Q: The target is a DUF5680 domain-containing protein from Archaea, with this sequence: MTFKLGFDLGELTNFILRARKHGYVGGAEKLIKPQRPGFKEFQPYVKGDFEYVDSYAGYYYAPGQEVIRYKEAPVWNMSYNGGMLLRFHGDLEFSKKTYEFLKKALAEVKPERPFRGPERFTDGNFKYHDESEGDITNFKGTERIFFRGVEVYRQDYIGGLIIPKGYQGRYAHNK

The starting binder is this nanobody: QVQLQESGGGLVQAGGSLRLSCAASGNLSSIYTVGWYRQAPGKEREFVAAINKNGITEYADSVKGRFTISRDNAKNTVYLQMNSLKPEDTAVYYCASFASDYWGQGTQVTVSS

Computed backbone of the complex, before any changes:
Amino acid sequence: MTFKLGFDLGELTNFILRARKHGYVGGAEKLIKPQRPGFKEFQPYVKGDFEYVDSYAGYYYAPGQEVIRYKEAPVWNMSYNGGMLLRFHGDLEFSKKTYEFLKKALAEVKPERPFRGPERFTDGNFKYHDESEGDITNFKGTERIFFRGVEVYRQDYIGGLIIPKGYQGRYAHNK
Amino acid sequence: QVQLQESGGGLVQAGGSLRLSCAASGNLSSIYTVGWYRQAPGKEREFVAAINKNGITEYADSVKGRFTISRDNAKNTVYLQMNSLKPEDTAVYYCASFASDYWGQGTQVTVSS
């Protein structure tokens, strides 16, 4: 099925990849005043007509949502929930190590699966696994981290295109 | 940095019991989670059991119901009580904190049939 969205899916994919590498690898995020009390929101990442915003709350479990806007209209989202497994809640030092590894894994994201990280990534005692179904228009998946063979982190995610009430069956041009 | 040292291994007949000790060189309460691992000849090191400072435990499926991990901060020691031992439990056993990359020499457990 092809949608006419004012942008093609290739453009969206490229923007997602840029936003993930900027947010997870760049490290120069600046907190802004959140619209929802108790959440953490970072300065939006903007390139051309696309805008990426990530908003979440918590640390050990940190549910949230990524939203992409095109020309100020929301067009894509991913909702996520999870984090460190329960037995590590309160273990700040190990959780920091795990999240540092997660950033490295997310920086290895590929165009074929642009949602979180690669299917597999290893650095030292850490292994990253990600499994997903669907494509950027409608997807879900689970990412997990193992340390010395023990699952220590698990996050479920789901997302896709945002289709407004006025949609009339338009199709996007692929490039 | 707090060091962990394994002891208590030995030779035991199948069905028998052993208790392994993981002694900390300093204050064990500064280590959030301690785990036991094992490595049999020709195999990769595998997880056995873990305990955090709040007493929350986890066990590999292969040892559930037979092994019990415990923690005594006053004695600076983590224990692994191994009951109903099987020949496939034969391995070098290691304890390590989750925050450290250090591995000790381990302690050999040999279970004869």

A: The structures and binding effects discussed here are all predicted, not measured.

Q: The first step puts methionine in place of the binder's Thr33, numbering sequentially along each chain. This CDR1 threonine only grazes the target's Arg87, Phe88 and Asp91. Does the replacement favour or disfavour binding?

A: It is predicted to do neither, so the starting design remains the running best. Met33 rests against target Arg87 and Phe88, but binder Ala99 loses its backbone hydrogen bond to target Lys97. The gain and loss may cancel.

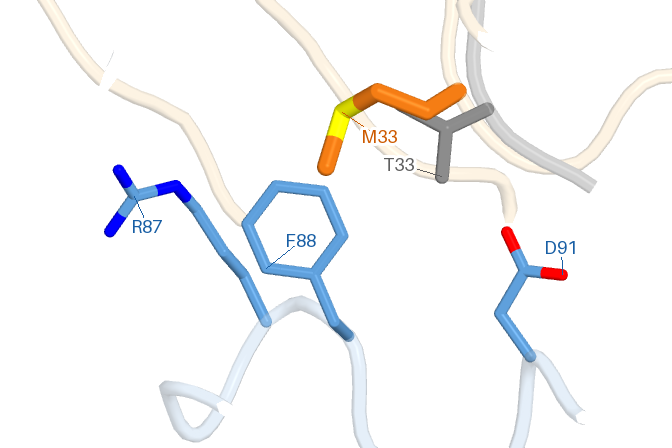
Methionine (orange) in place of the binder's Thr33 (gray), with target residues Arg87, Phe88 and Asp91 in blue. The close-ups each come from a single predicted structure, whose polar contacts are dashed; the text follows the consensus of the predictions, so the two can differ.

Q: In CDR3, Asp101 hydrogen-bonds to the target's Asn125. Does tryptophan in place of Asp101 enhance binding?

A: No, it reduces predicted binding, and Asp101 stays. The variant cannot be placed reliably on the target, so its contacts are unknown. A bulky ring may be a poor substitute for a small, charged hydrogen-bond acceptor.

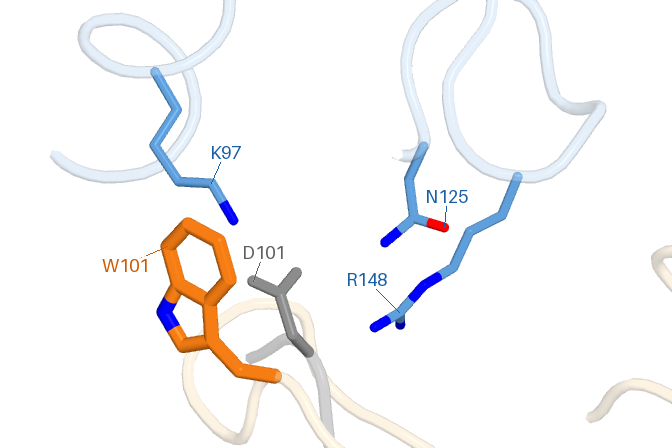
Tryptophan in place of Asp101, laid onto the earlier design's pose, with target Lys97, Asn125 and Arg148.

Q: Phe98, also in CDR3, sits against the target's Phe88, Phe94 and Phe147. How would arginine in its place change the interaction?

A: It would be expected to weaken it, so Phe98 is kept. No dependable binding arrangement emerges, plausibly because a charged side chain is costly to bury among nonpolar rings.

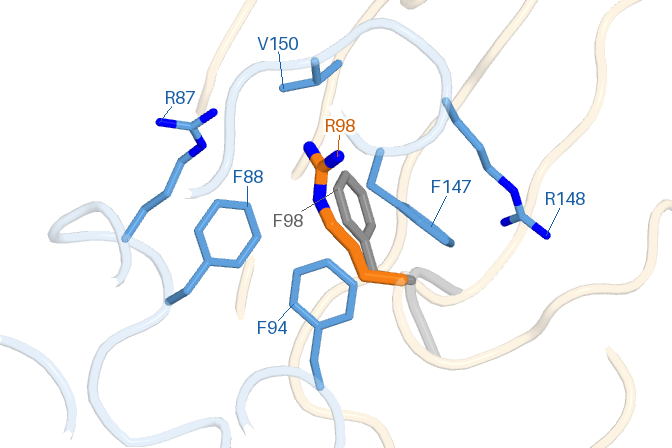
Arginine in place of Phe98, with target Phe88, Phe94, Phe147 and Arg148.

Q: Next is tyrosine in place of Asp101, the partner of target Asn125. Does this variant bind more tightly or more loosely than the running best?

A: More loosely, by prediction, and it is set aside. Its position on the target is uncertain. Tyrosine can hydrogen-bond, but that may not make up for the added bulk and lost charge.

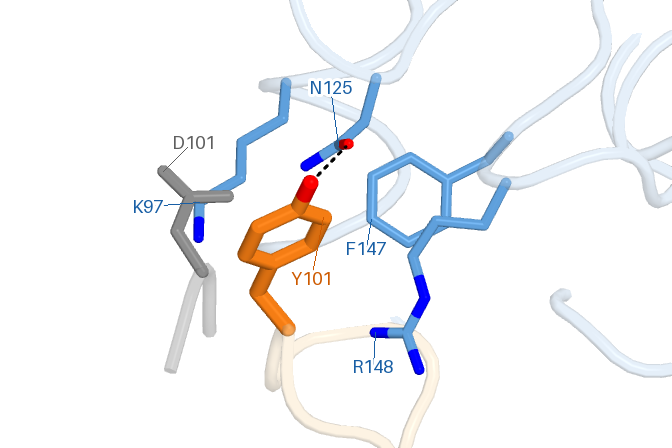
Tyrosine in place of Asp101, with target Lys97, Asn125, Phe147 and Arg148.

Q: Does methionine in place of Phe98, against the target's cluster of phenylalanines, bring about stronger binding?

A: No, modelled binding weakens, and the running best is unchanged. The complex is too uncertain to read contacts from. Methionine is nonpolar but flexible, which suggests that the cluster needs a ring's shape as well as its hydrophobicity.

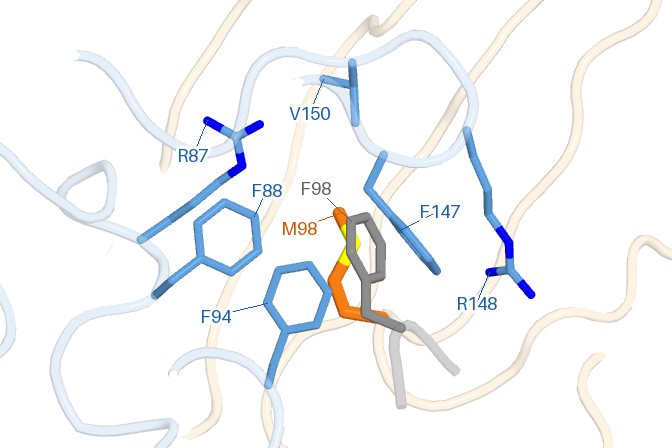
Methionine in place of Phe98, with target Phe88, Phe94, Phe147 and Val150.

Q: Should tryptophan in place of Phe98, facing that same cluster, be adopted or avoided?

A: Avoided, since predicted binding drops. No trustworthy placement results here either. Being aromatic is apparently not enough, and the larger double ring may not fit the space that phenylalanine fills.

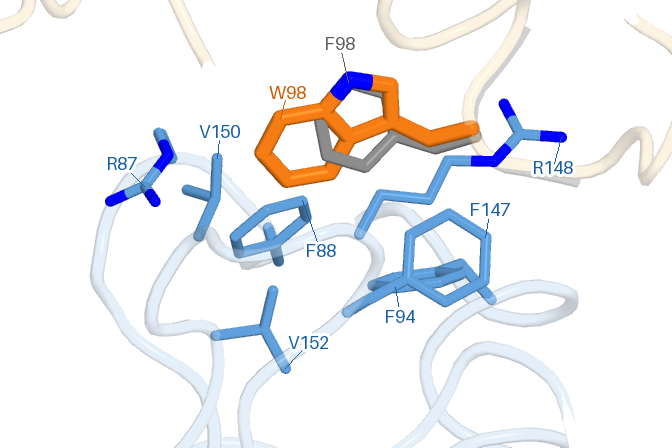
Tryptophan in place of Phe98, with target Phe88, Phe94, Phe147, Val150 and Val152.

Q: Comment on whether glutamine in place of Asp101, at the contact with target Asn125, favours or disfavours binding.

A: It disfavours binding in the prediction, so aspartate remains. How this variant sits is unresolved. Glutamine is polar but longer and neutral, so the position probably depends on aspartate's charge, its short reach, or both.

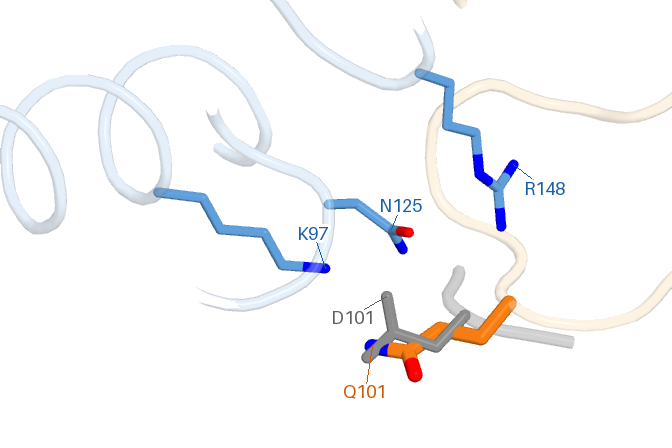
Glutamine in place of Asp101, with target Lys97, Asn125 and Arg148.

Q: Ala99 in CDR3 hydrogen-bonds through its backbone to target Lys97. Does tryptophan in place of Ala99 enhance binding?

A: Yes, it enhances predicted binding, and this variant becomes the running best. Trp99 gives up that bond and lies against the target's Glu93, Phe94, Lys97 and Phe147. Binder Phe98 gains a contact with target Val152 and a backbone hydrogen bond to target Arg148, while binder Ser97 loses its own backbone bond to that arginine. The large ring probably helps by covering aromatic surface, and the nonpolar stretches of glutamate and lysine, that alanine cannot reach.

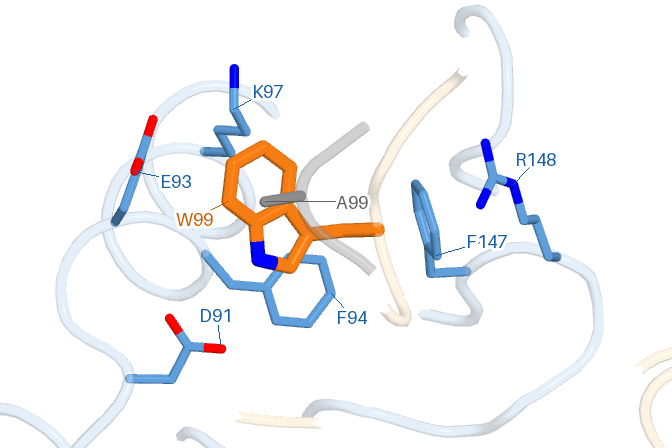
Tryptophan in place of Ala99, with target Glu93, Phe94, Lys97 and Phe147.

Q: Tyr32 in CDR1 touches the target's Gly90 and Asp91 and hydrogen-bonds to the backbone of its His89. With Trp99 carried forward, how would phenylalanine in place of Tyr32 change the interaction?

A: It would be expected to strengthen it, and Phe32 joins the running best. The ring still meets Gly90 and Asp91, though the hydrogen bond is gone. These contacts don't explain the gain. Possibly that bond does not repay the cost of stripping water from tyrosine's hydroxyl.

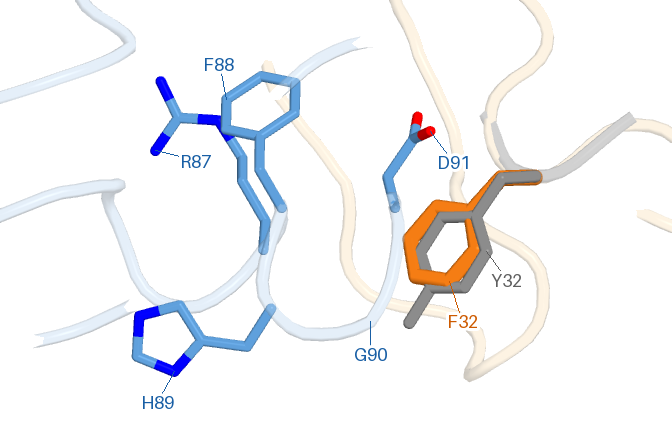
Phenylalanine in place of Tyr32, with target His89, Gly90 and Asp91.

Q: Binder Phe98 now contacts target Phe88, Phe94, Phe147, Val150 and Val152, with its backbone bonded to Arg148. With isoleucine in its place, is binding tighter or looser than for the running best?

A: Far looser, as computed, so Phe98 stays. The variant has no reliable placement. A shorter side chain branched near the backbone probably cannot span this hydrophobic patch as the flat ring does.

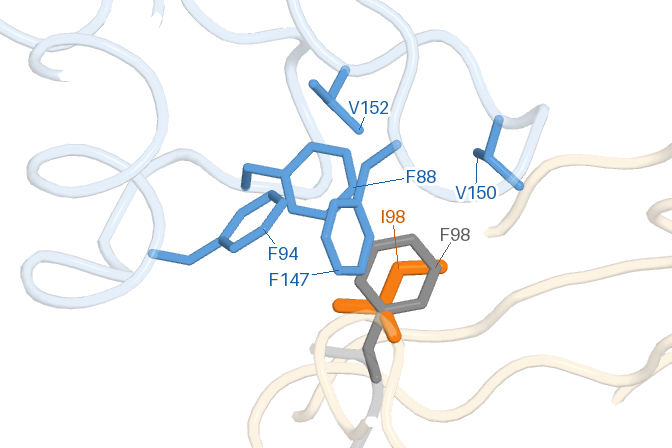
Isoleucine in place of Phe98, with target Phe88, Phe94, Phe147, Val150 and Val152.

Q: In the running best, Asp101 now forms a salt bridge with target Arg148. Does tryptophan in place of Asp101 bring about stronger binding in this setting?

A: No, predicted binding weakens greatly, and the replacement is dropped. No convincing complex emerges. Tryptophan cannot supply the negative charge that pairs with arginine, which likely contributes to the loss.

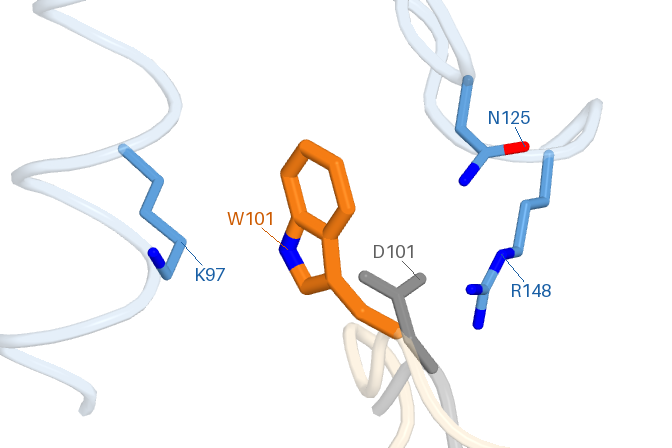
Tryptophan in place of Asp101, with target Lys97, Asn125 and Arg148.

Q: Binder Thr33 now just brushes target Arg87. Should tyrosine in its place be adopted or avoided?

A: Avoided, as modelled binding falls sharply. The binder's position becomes uncertain, so no contacts explain the fall. Since flexible methionine is tolerated in the starting design, there may be too little room here for a broad, rigid ring.

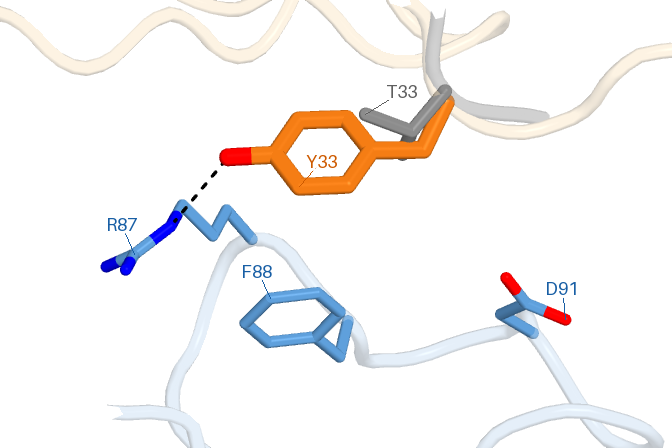
Tyrosine in place of Thr33, with target Arg87, Phe88 and Asp91.

Q: Ser100 in CDR3 makes a backbone hydrogen bond to target Arg148. Does glycine in place of Ser100 favour or disfavour binding?

A: It is predicted to disfavour binding, so serine is retained. The backbone bond survives, and binder Trp99 even gains a hydrogen bond to target Asp91, so the contacts don't account for the result. Glycine may make the loop more flexible and costlier to hold in its binding shape.

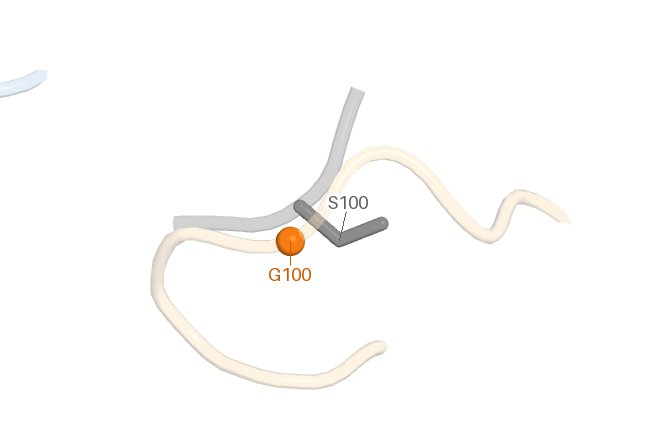
Glycine in place of Ser100, with no target residue near enough to be drawn.

Q: Binder Phe32 lies against target Gly90 and Asp91. Does valine in place of Phe32 enhance binding?

A: No, it reduces computed binding, and Phe32 is kept. Val32 touches Asp91 but no longer Gly90. Elsewhere, binder Thr33 hydrogen-bonds to the backbone of target Arg87, binder Asn52 leans on that arginine, and binder Ile56 meets target Leu86. These additions apparently fail to make up for a ring lying across the target's loop.

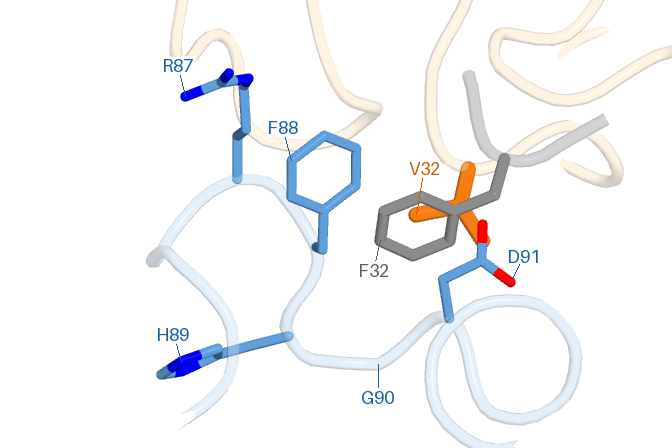
Valine in place of Phe32, with target Arg87, Gly90 and Asp91.

Q: Glu58 in CDR2 rests against target Arg87 and forms a salt bridge with it. How would phenylalanine in place of Glu58 change the interaction?

A: It would strengthen it, according to the prediction, making this the running best. The salt bridge goes, but Phe58 stays against Arg87 and also reaches target Phe88 and Val150. An aromatic ring can pair favourably with arginine, and the wider nonpolar contact probably outweighs a charge pair that has to compete with water.

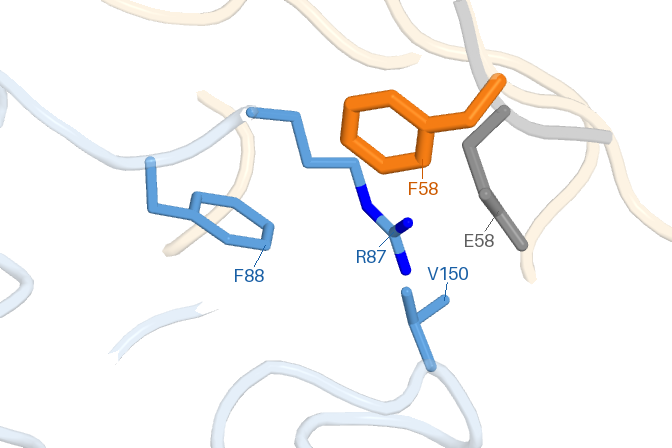
Phenylalanine in place of Glu58, with target Arg87, Phe88 and Val150.

Q: Which design is best overall?

A: The one with phenylalanine in place of Tyr32, phenylalanine in place of Glu58 and tryptophan in place of Ala99. It is predicted to bind far better than the starting nanobody, with a confidently modelled interface. Its sequence is: QVQLQESGGGLVQAGGSLRLSCAASGNLSSIFTVGWYRQAPGKEREFVAAINKNGITFYADSVKGRFTISRDNAKNTVYLQMNSLKPEDTAVYYCASFWSDYWGQGTQVTVSS

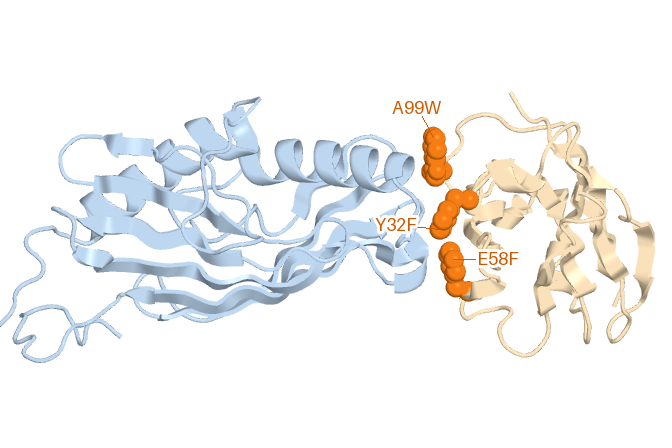
The whole final complex, with the target pale blue, the binder pale orange and the side chains that differ from the start as orange spheres.

Q: What does this target want from a binder?

A: The predictions favour aromatic rings fitted to the target's hydrophobic patch of Phe88, Phe94, Phe147, Val150 and Val152. Binder Phe98 sits at its centre, with Trp99 on the side of target Glu93 and Lys97, and Phe58 on the side of target Arg87. At binder position 32, phenylalanine suits the target's Gly90 and Asp91 loop better than tyrosine or valine does.

They also favour keeping the binder residues that hold target Arg148: Asp101 for its salt bridge and Ser100 for its backbone bond and perhaps the loop's shape. In the framework, Tyr37 and Trp103 touch that arginine and Phe47 meets target Val150, while Asn52 and Ile56 in CDR2 engage target Arg87, though no step tests these positions.

The replacements predicted to hurt are arginine, methionine, tryptophan or isoleucine at binder position 98, tryptophan, tyrosine or glutamine at 101, glycine at 100 and tyrosine at 33. Added rings appear to pay only where there is nonpolar surface to cover and room to reach it.